User: The target is the pre-mRNA-splicing factor BUD31 from Saccharomyces cerevisiae.

Target sequence: MPRIKTRRSKPAPDGFEKIKPTLTDFEIQLRDAQKDKSSKLAAKSNEQLWEIMQLHHQRSRYIYTLYYKRKAISKDLYDWLIKEKYADKLLIAKWRKTGYEKLCCLRCIQKNETNNGSTCICRVPRAQLEEEARKKGTQVSFHQCVHCGCRGCASTD

Starting minibinder: QKLSDEEEDRVMLESFSIRRRWLRGGKEAKERARKEIIELARKYRKYFESPANRELVKRMVTQ

Backbone model:
């Protein structure tokens, strides 16, 4: 969570005001999603938990794109955003590595966070799943990421 | 079929801009933004098939 509500944060570097509206919109969406999760009806839905994870992913992707792809924010602003927890530093680091450019979440590549002790099924390229099903004469079976609901995040997808 | 990395970046940034206008606008601005996101999703269907990107459209259309 960003530290915007506390007095512990240092003043934002130049450029923050241009992106602050978008970051505030993410904060509002996260607060709305968290309220839905805590209701008894919403607590029975994986979609509510997945929504929260997807919003964190989107916010991180926004900052990653601005800094690494578009060069639209300074290093000082980027470093400040990371320090204030606006984005997931480790996830962004993975996006910069070949093969992980579209990784949906870090838990999909951690053995202790998957059902079979290997990478999550959402990491398997769609073309590979389709070819394996064709060879066996079965239907393609896509499993959503248990952590965020992703249906595929291989870089070739 | 597959968007270039540059096209994906542009679509992503445009979708966030549309959502910003939807969140901040009155009734008429929200309706315009809803139409814009639907048209963006029609043009870039592959991008919005992912759950994360689809959820952005879904929230604007259903609220």
């Amino acid at each position: 969570m960003p530290r915007i509500k506390t007095r512990r944060s240092k003043p934002a570097p130049d450029g923050f005001e241009k992106i602050k509206p978008t970051l505030t919109d993410f904060e509002i969406q996260l607060r709305d999603a968290q309220k839905d999760k805590s209701s008894k009806l919403a607590a029975k839905s994986n979609e509510q938990l997945w929504e929260i994870m997807q919003l964190h992913h989107q916010r991180s992707r926004y900052i990653y794109t601005l800094y690494y792809k578009r060069k639209a924010i300074s290093k000082d602003l980027y470093d400040w955003l990371i320090k204030e927890k606006y984005a997931d530093k480790l996830l962004i680091a993975k996006w910069r590595k070949t093969g992980y450019e579209k990784l949906c979440c870090l838990r999909c590549i951690q053995k202790n966070e998957t059902n079979n002790g290997s990478t999550c099924i959402c990491r398997v390229p769609r073309a590979q799943l389709e070819e394996e099903a064709r060879k066996k004469g079965t239907q393609v079976s896509f499993h959503q990421c248990v952590h965020c609901g992703c249906r595929g995040c291989a870089s070739t997808d | 079929q597959k968007l270039s990395d540059e096209e994906e970046d542009r679509v992503m940034l445009e979708s966030f801009s549309i959502r910003r206008r939807w969140l901040r606008g009155g009734k008429e601005a929200k309706e315009r933004a809803r139409k814009e996101i639907i048209e963006l999703a029609r043009k870039y269907r592959k991008y919005f098939e992912s759950p994360a990107n689809r959820e952005l459209v879904k929230r604007m259309v259903t609220q």

Advisor: Every structure and binding outcome here comes from computation rather than experiment.

User: Would a candidate with binder Arg24 to Ile be preferred over the starting design?

Advisor: Arg24, on helix 1, only grazes target Pro21 and Asp25. The starting design is predicted to bind better, so it remains the working design. The candidate cannot be placed reliably on the target, which such light contacts do not explain.

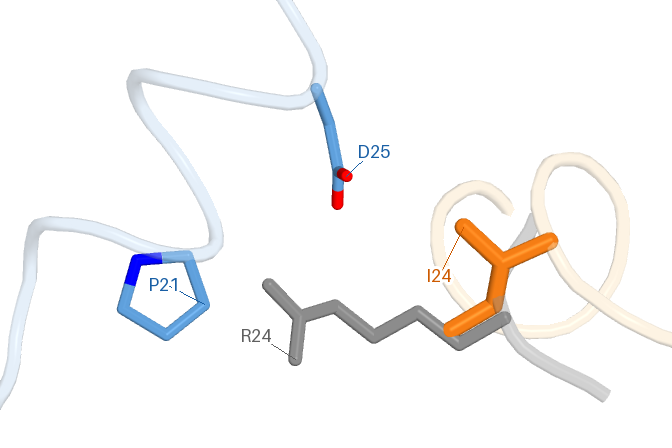
Arg24 to Ile, with the old side chain gray, the new one orange, and target Pro21 and Asp25 blue. In every panel, a dashed line is a polar contact in that particular model; the discussion ignores those that don't recur across predictions.

User: How does Arg24 to Lys, at the same lightly touching position, change affinity?

Advisor: It is predicted to lower it, again leaving the binding geometry uncertain. Lysine keeps the positive charge, so charge alone seems unable to replace arginine. Arg24 stays.

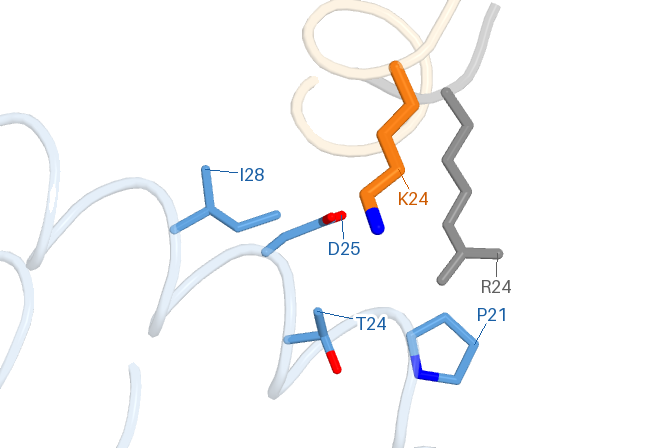
Arg24 to Lys, beside target Pro21, Thr24, Asp25 and Ile28.

User: What is the effect of Glu8 to Gln together with Phe16 to Ile?

Advisor: On binder helix 1, Glu8 forms a salt bridge with target Lys102, and Phe16 rests against target Phe26, Gln58 and Tyr62. The predicted effect is strongly positive, and both edits enter the working design.

Gln8 just brushes target Lys102 and Asp157, while Ile16 keeps both aromatic partners. Binder Met12 and Arg19 now reach target Gln58, perhaps because isoleucine leaves more room, though neither edit can be credited alone.

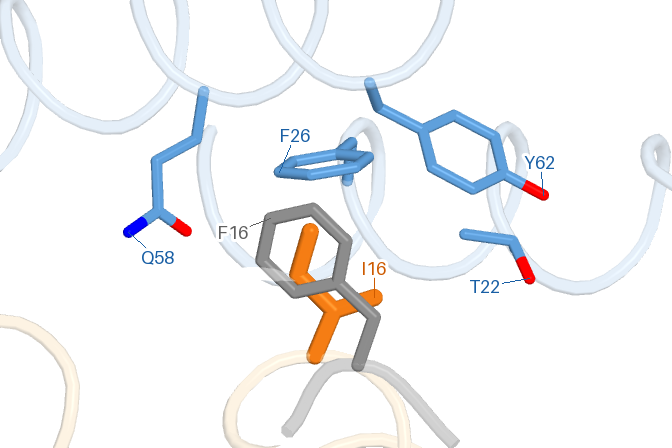
Phe16 to Ile, among target Thr22, Phe26, Gln58 and Tyr62.

User: Would Leu23 to Arg be preferred over the working design?

Advisor: Leu23, on helix 1, lies against target Asp25 and Ile28. Yes, the candidate is predicted to bind better, and the edit is kept. Arg23 retains both contacts, adds target Gln29 and takes over the salt bridge to Asp25 from binder Arg20 and Arg24. Its long stem and charged tip probably suit this partly hydrophobic, partly acidic patch.

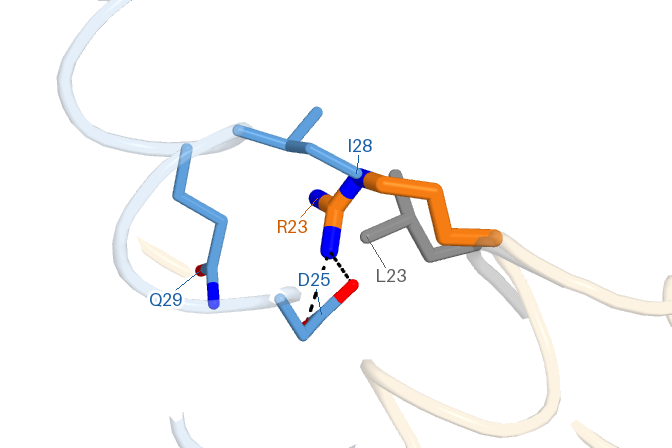
Leu23 to Arg, with target Asp25, Ile28 and Gln29.

User: How do Asp9 to Tyr, Asn53 to Thr and Leu56 to Thr change affinity?

Advisor: Binder Asp9 pairs with target Arg61. On helix 4, Asn53 hydrogen-bonds to target Gln54, and Leu56 nestles among target Glu51, Gln54, Leu55 and Gln58. Predicted affinity falls, so the edits are dropped.

The binder docks differently, with Tyr9 against target Phe26 and Tyr62 and bonded to the latter's backbone. Thr53 has no lasting partner, and Thr56 merely skims target Arg151. Losing helix 4's hold may outweigh the new aromatic contacts.

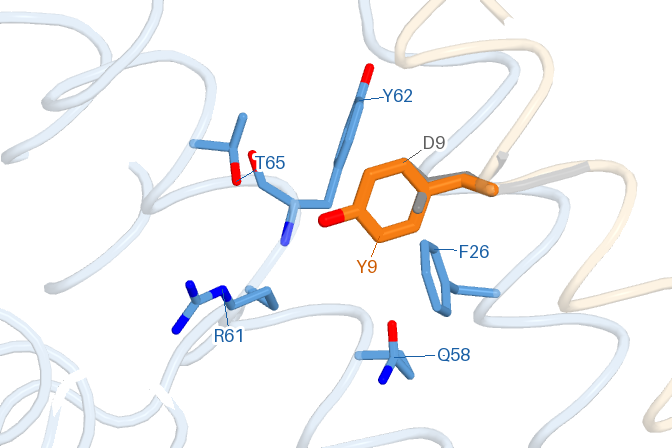
Asp9 to Tyr near target Phe26, Arg61 and Tyr62, with the old binder overlaid on the new pose.

User: What does Ile16 to Thr do to binding?

Advisor: Ile16 sits against target Phe26 and Tyr62. The predicted effect is strongly negative, so isoleucine stays. No dependable pose emerges; a smaller, polar side chain probably covers these aromatic rings poorly.

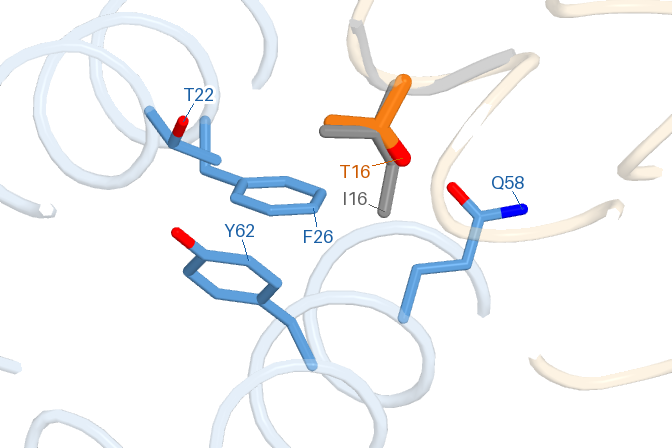
Ile16 to Thr, with target Thr22, Phe26, Gln58 and Tyr62.

User: Would Leu56 to Tyr be favored for engaging the target?

Advisor: Leu56 fits among target Glu51, Gln54, Leu55 and Gln58. No, the working design is predicted to bind far better and is retained. Tyr56 manages only a glancing contact with target Gln58, suggesting that its large, rigid ring cannot settle where leucine does.

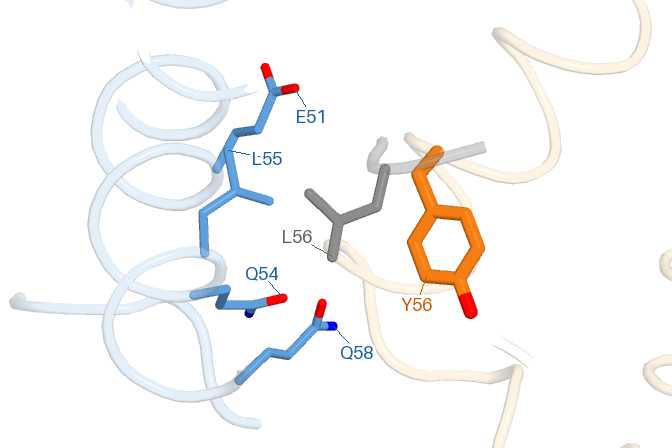
Leu56 to Tyr, with target Glu51, Gln54, Leu55 and Gln58.

User: How does Ala52 to Val change affinity?

Advisor: Ala52, on helix 4, touches target Gln54 and Gly149. Affinity is expected to drop, so alanine stays. Val52 has the same partners, while contacts shift along binder helix 1. Extra bulk may nudge the binder, but the local contacts give no clear explanation.

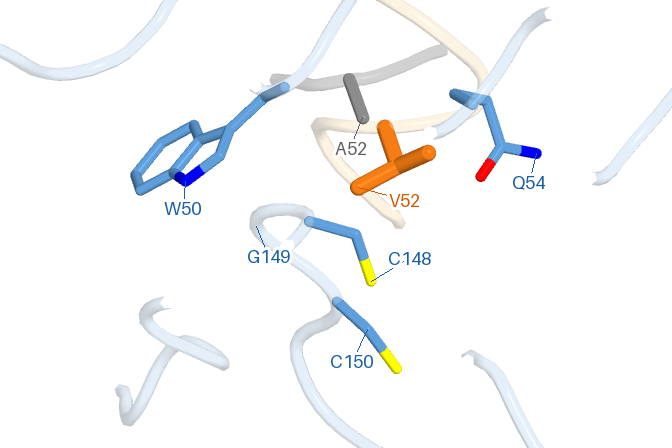
Ala52 to Val, near target Trp50, Gln54 and Gly149.

User: What is the effect of Arg23 to Tyr?

Advisor: Arg23 bridges to target Asp25 and lies along target Ile28 and Gln29. The computed effect is negative, and arginine is kept. Tyr23 holds Ile28 and Gln29 but loses Asp25, which pairs again with binder Arg20 and Arg24. As with leucine here, that arrangement seems less favorable than a salt bridge from position 23.

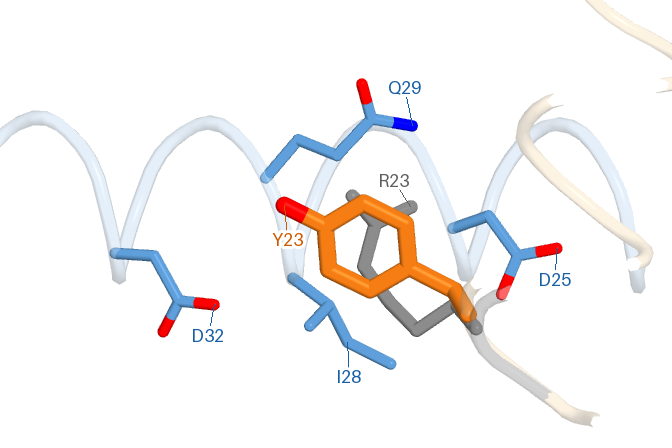
Arg23 to Tyr, beside target Asp25, Ile28, Gln29 and Asp32.

User: Would a candidate with Lys2 to Arg, Asp5 to Glu and Val11 to Ala be preferred?

Advisor: Lys2, in the binder's opening loop, bonds to the backbone of target Thr156 and touches target Asp157. On helix 1, Asp5 pairs with target Lys102, and Val11 has no consistent partner. Yes, predicted binding is slightly better, and all three edits join the working design.

Arg2 still touches Asp157, and Ala11 remains unengaged. Glu5 forms salt bridges with target Arg61 and Lys69 and touches target Glu101, while binder Leu3 gains a backbone hydrogen bond to Lys102. Glutamate's longer reach may help, but its contribution is not isolated.

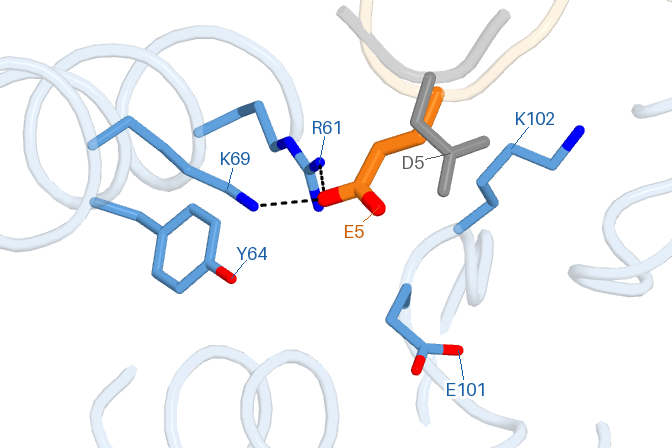
Asp5 to Glu, among target Arg61, Lys69, Glu101 and Lys102.

User: How do Leu3 to Asp, Ile16 to His and Pro51 to Lys change affinity?

Advisor: Leu3 makes that backbone bond, Ile16 now contacts target Phe26 and Gln58, and Pro51 on helix 4 meets target Trp50 and Arg151. Predicted affinity is about unchanged, so the working design stands.

The pose shifts and Asp3 disengages. His16 keeps Phe26 and hydrogen-bonds to Gln58. Lys51 pairs with target Glu47, touches target Glu51 and makes a backbone bond to target Gln54. These gains may offset the losses.

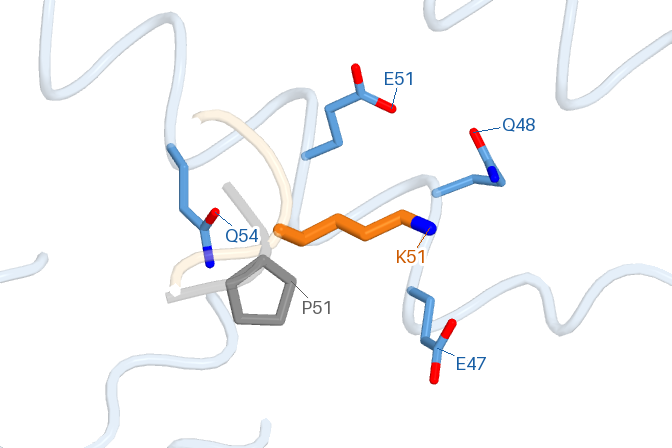
Pro51 to Lys near target Glu47, Glu51 and Gln54, with the old binder overlaid on the new pose.

User: What is the combined effect of Arg19 to Ile, Glu55 to Trp and Leu56 to Thr?

Advisor: Arg19, on helix 1, hydrogen-bonds to target Gln29 and Gln58. On helix 4, Glu55 touches target Glu47 and Glu51, and Leu56 occupies its niche by target Leu55. The predicted effect is strongly negative, and none is kept.

Trp55 reaches target Asp36 and bonds to Glu51, but Ile19 scarcely meets Gln29, and Thr56 only grazes Gln58. The lost hydrogen bonds and leucine packing are plausible causes, though the edits cannot be separated.

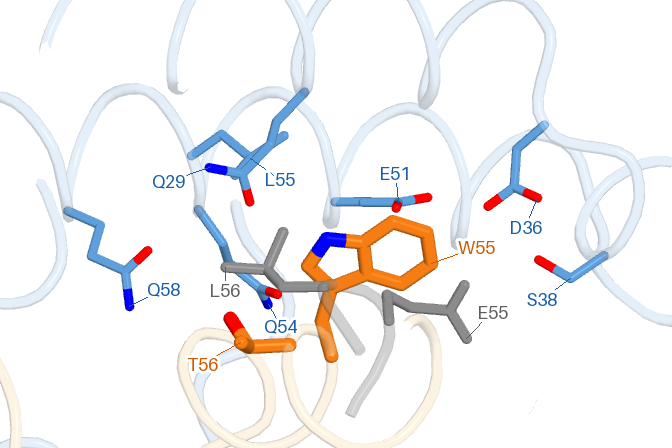
Glu55 to Trp and Leu56 to Thr, near target Asp36, Glu51, Leu55 and Gln58.

User: Would Glu55 to Leu alone be preferred?

Advisor: Glu55 lies against target Glu47 and Glu51. No, neither design is predicted to bind better, so glutamate stays. Leu55 contacts target Glu47 and Trp50, while binder Pro51 loses Trp50 and binder Arg59 loses target Asp36. Relief of charge repulsion may be cancelled by those losses.

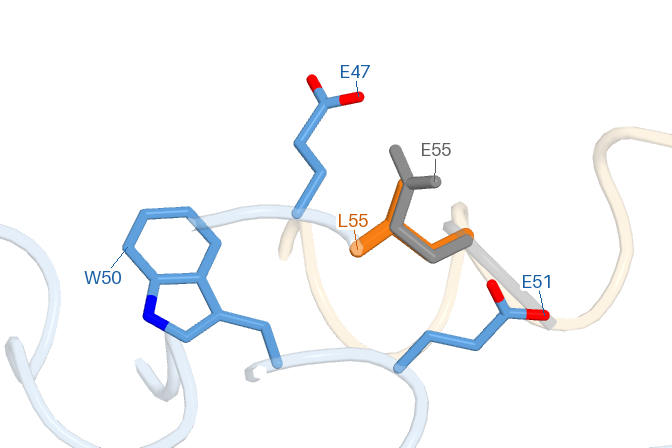
Glu55 to Leu, with target Glu47, Trp50 and Glu51.

User: How do Met12 to Ile, Leu13 to Tyr and Arg59 to Asn change affinity?

Advisor: On helix 1, Met12 leans on target Gln58 and Arg61, and Leu13 on target Tyr62. Arg59, on helix 4, bridges target Asp36 and Glu51. Predicted affinity falls sharply, and the edits are discarded.

In a different pose, Ile12 meets Tyr62, Tyr13 finds no stable contact, and Asn59 bonds to target Gln54. Altered packing and lost salt bridges may both contribute.

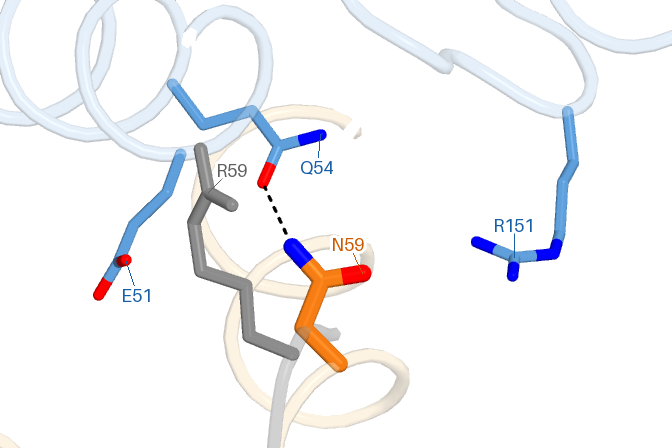
Arg59 to Asn near target Glu51, Gln54 and Arg151, with the old binder overlaid on the new pose.

User: Which design is best overall?

Advisor: The one carrying Lys2 to Arg, Asp5 to Glu, Glu8 to Gln, Val11 to Ala, Phe16 to Ile and Leu23 to Arg. It has a confidently modelled interface and is predicted to bind far better than the start.

Final sequence: QRLSEEEQDRAMLESISIRRRWRRGGKEAKERARKEIIELARKYRKYFESPANRELVKRMVTQ

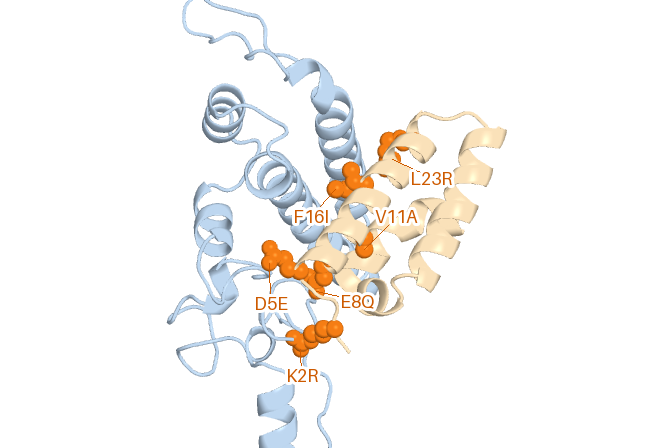
The final complex, with the target pale blue, the binder pale orange and the changed side chains as orange spheres.

User: What does this target want from a binder?

Advisor: On helix 1, the predictions favor a medium-sized hydrophobic residue at 16 against target Phe26, and arginine at 23 for target Asp25. Evidence from combined edits also supports acidic residues at 5 and 9 near target Arg61, Met12 and Leu13 for packing, and Arg19 for hydrogen bonds.

On helix 4, they favor leucine at 56, a small residue at 52 and, less certainly, Arg59 facing target Asp36 and Glu51. Position 55 accepts glutamate or leucine.

They disfavor isoleucine or lysine at 24, tyrosine at 23 or 56, valine at 52 and threonine at 16, although histidine at 16 is tolerated alongside other edits.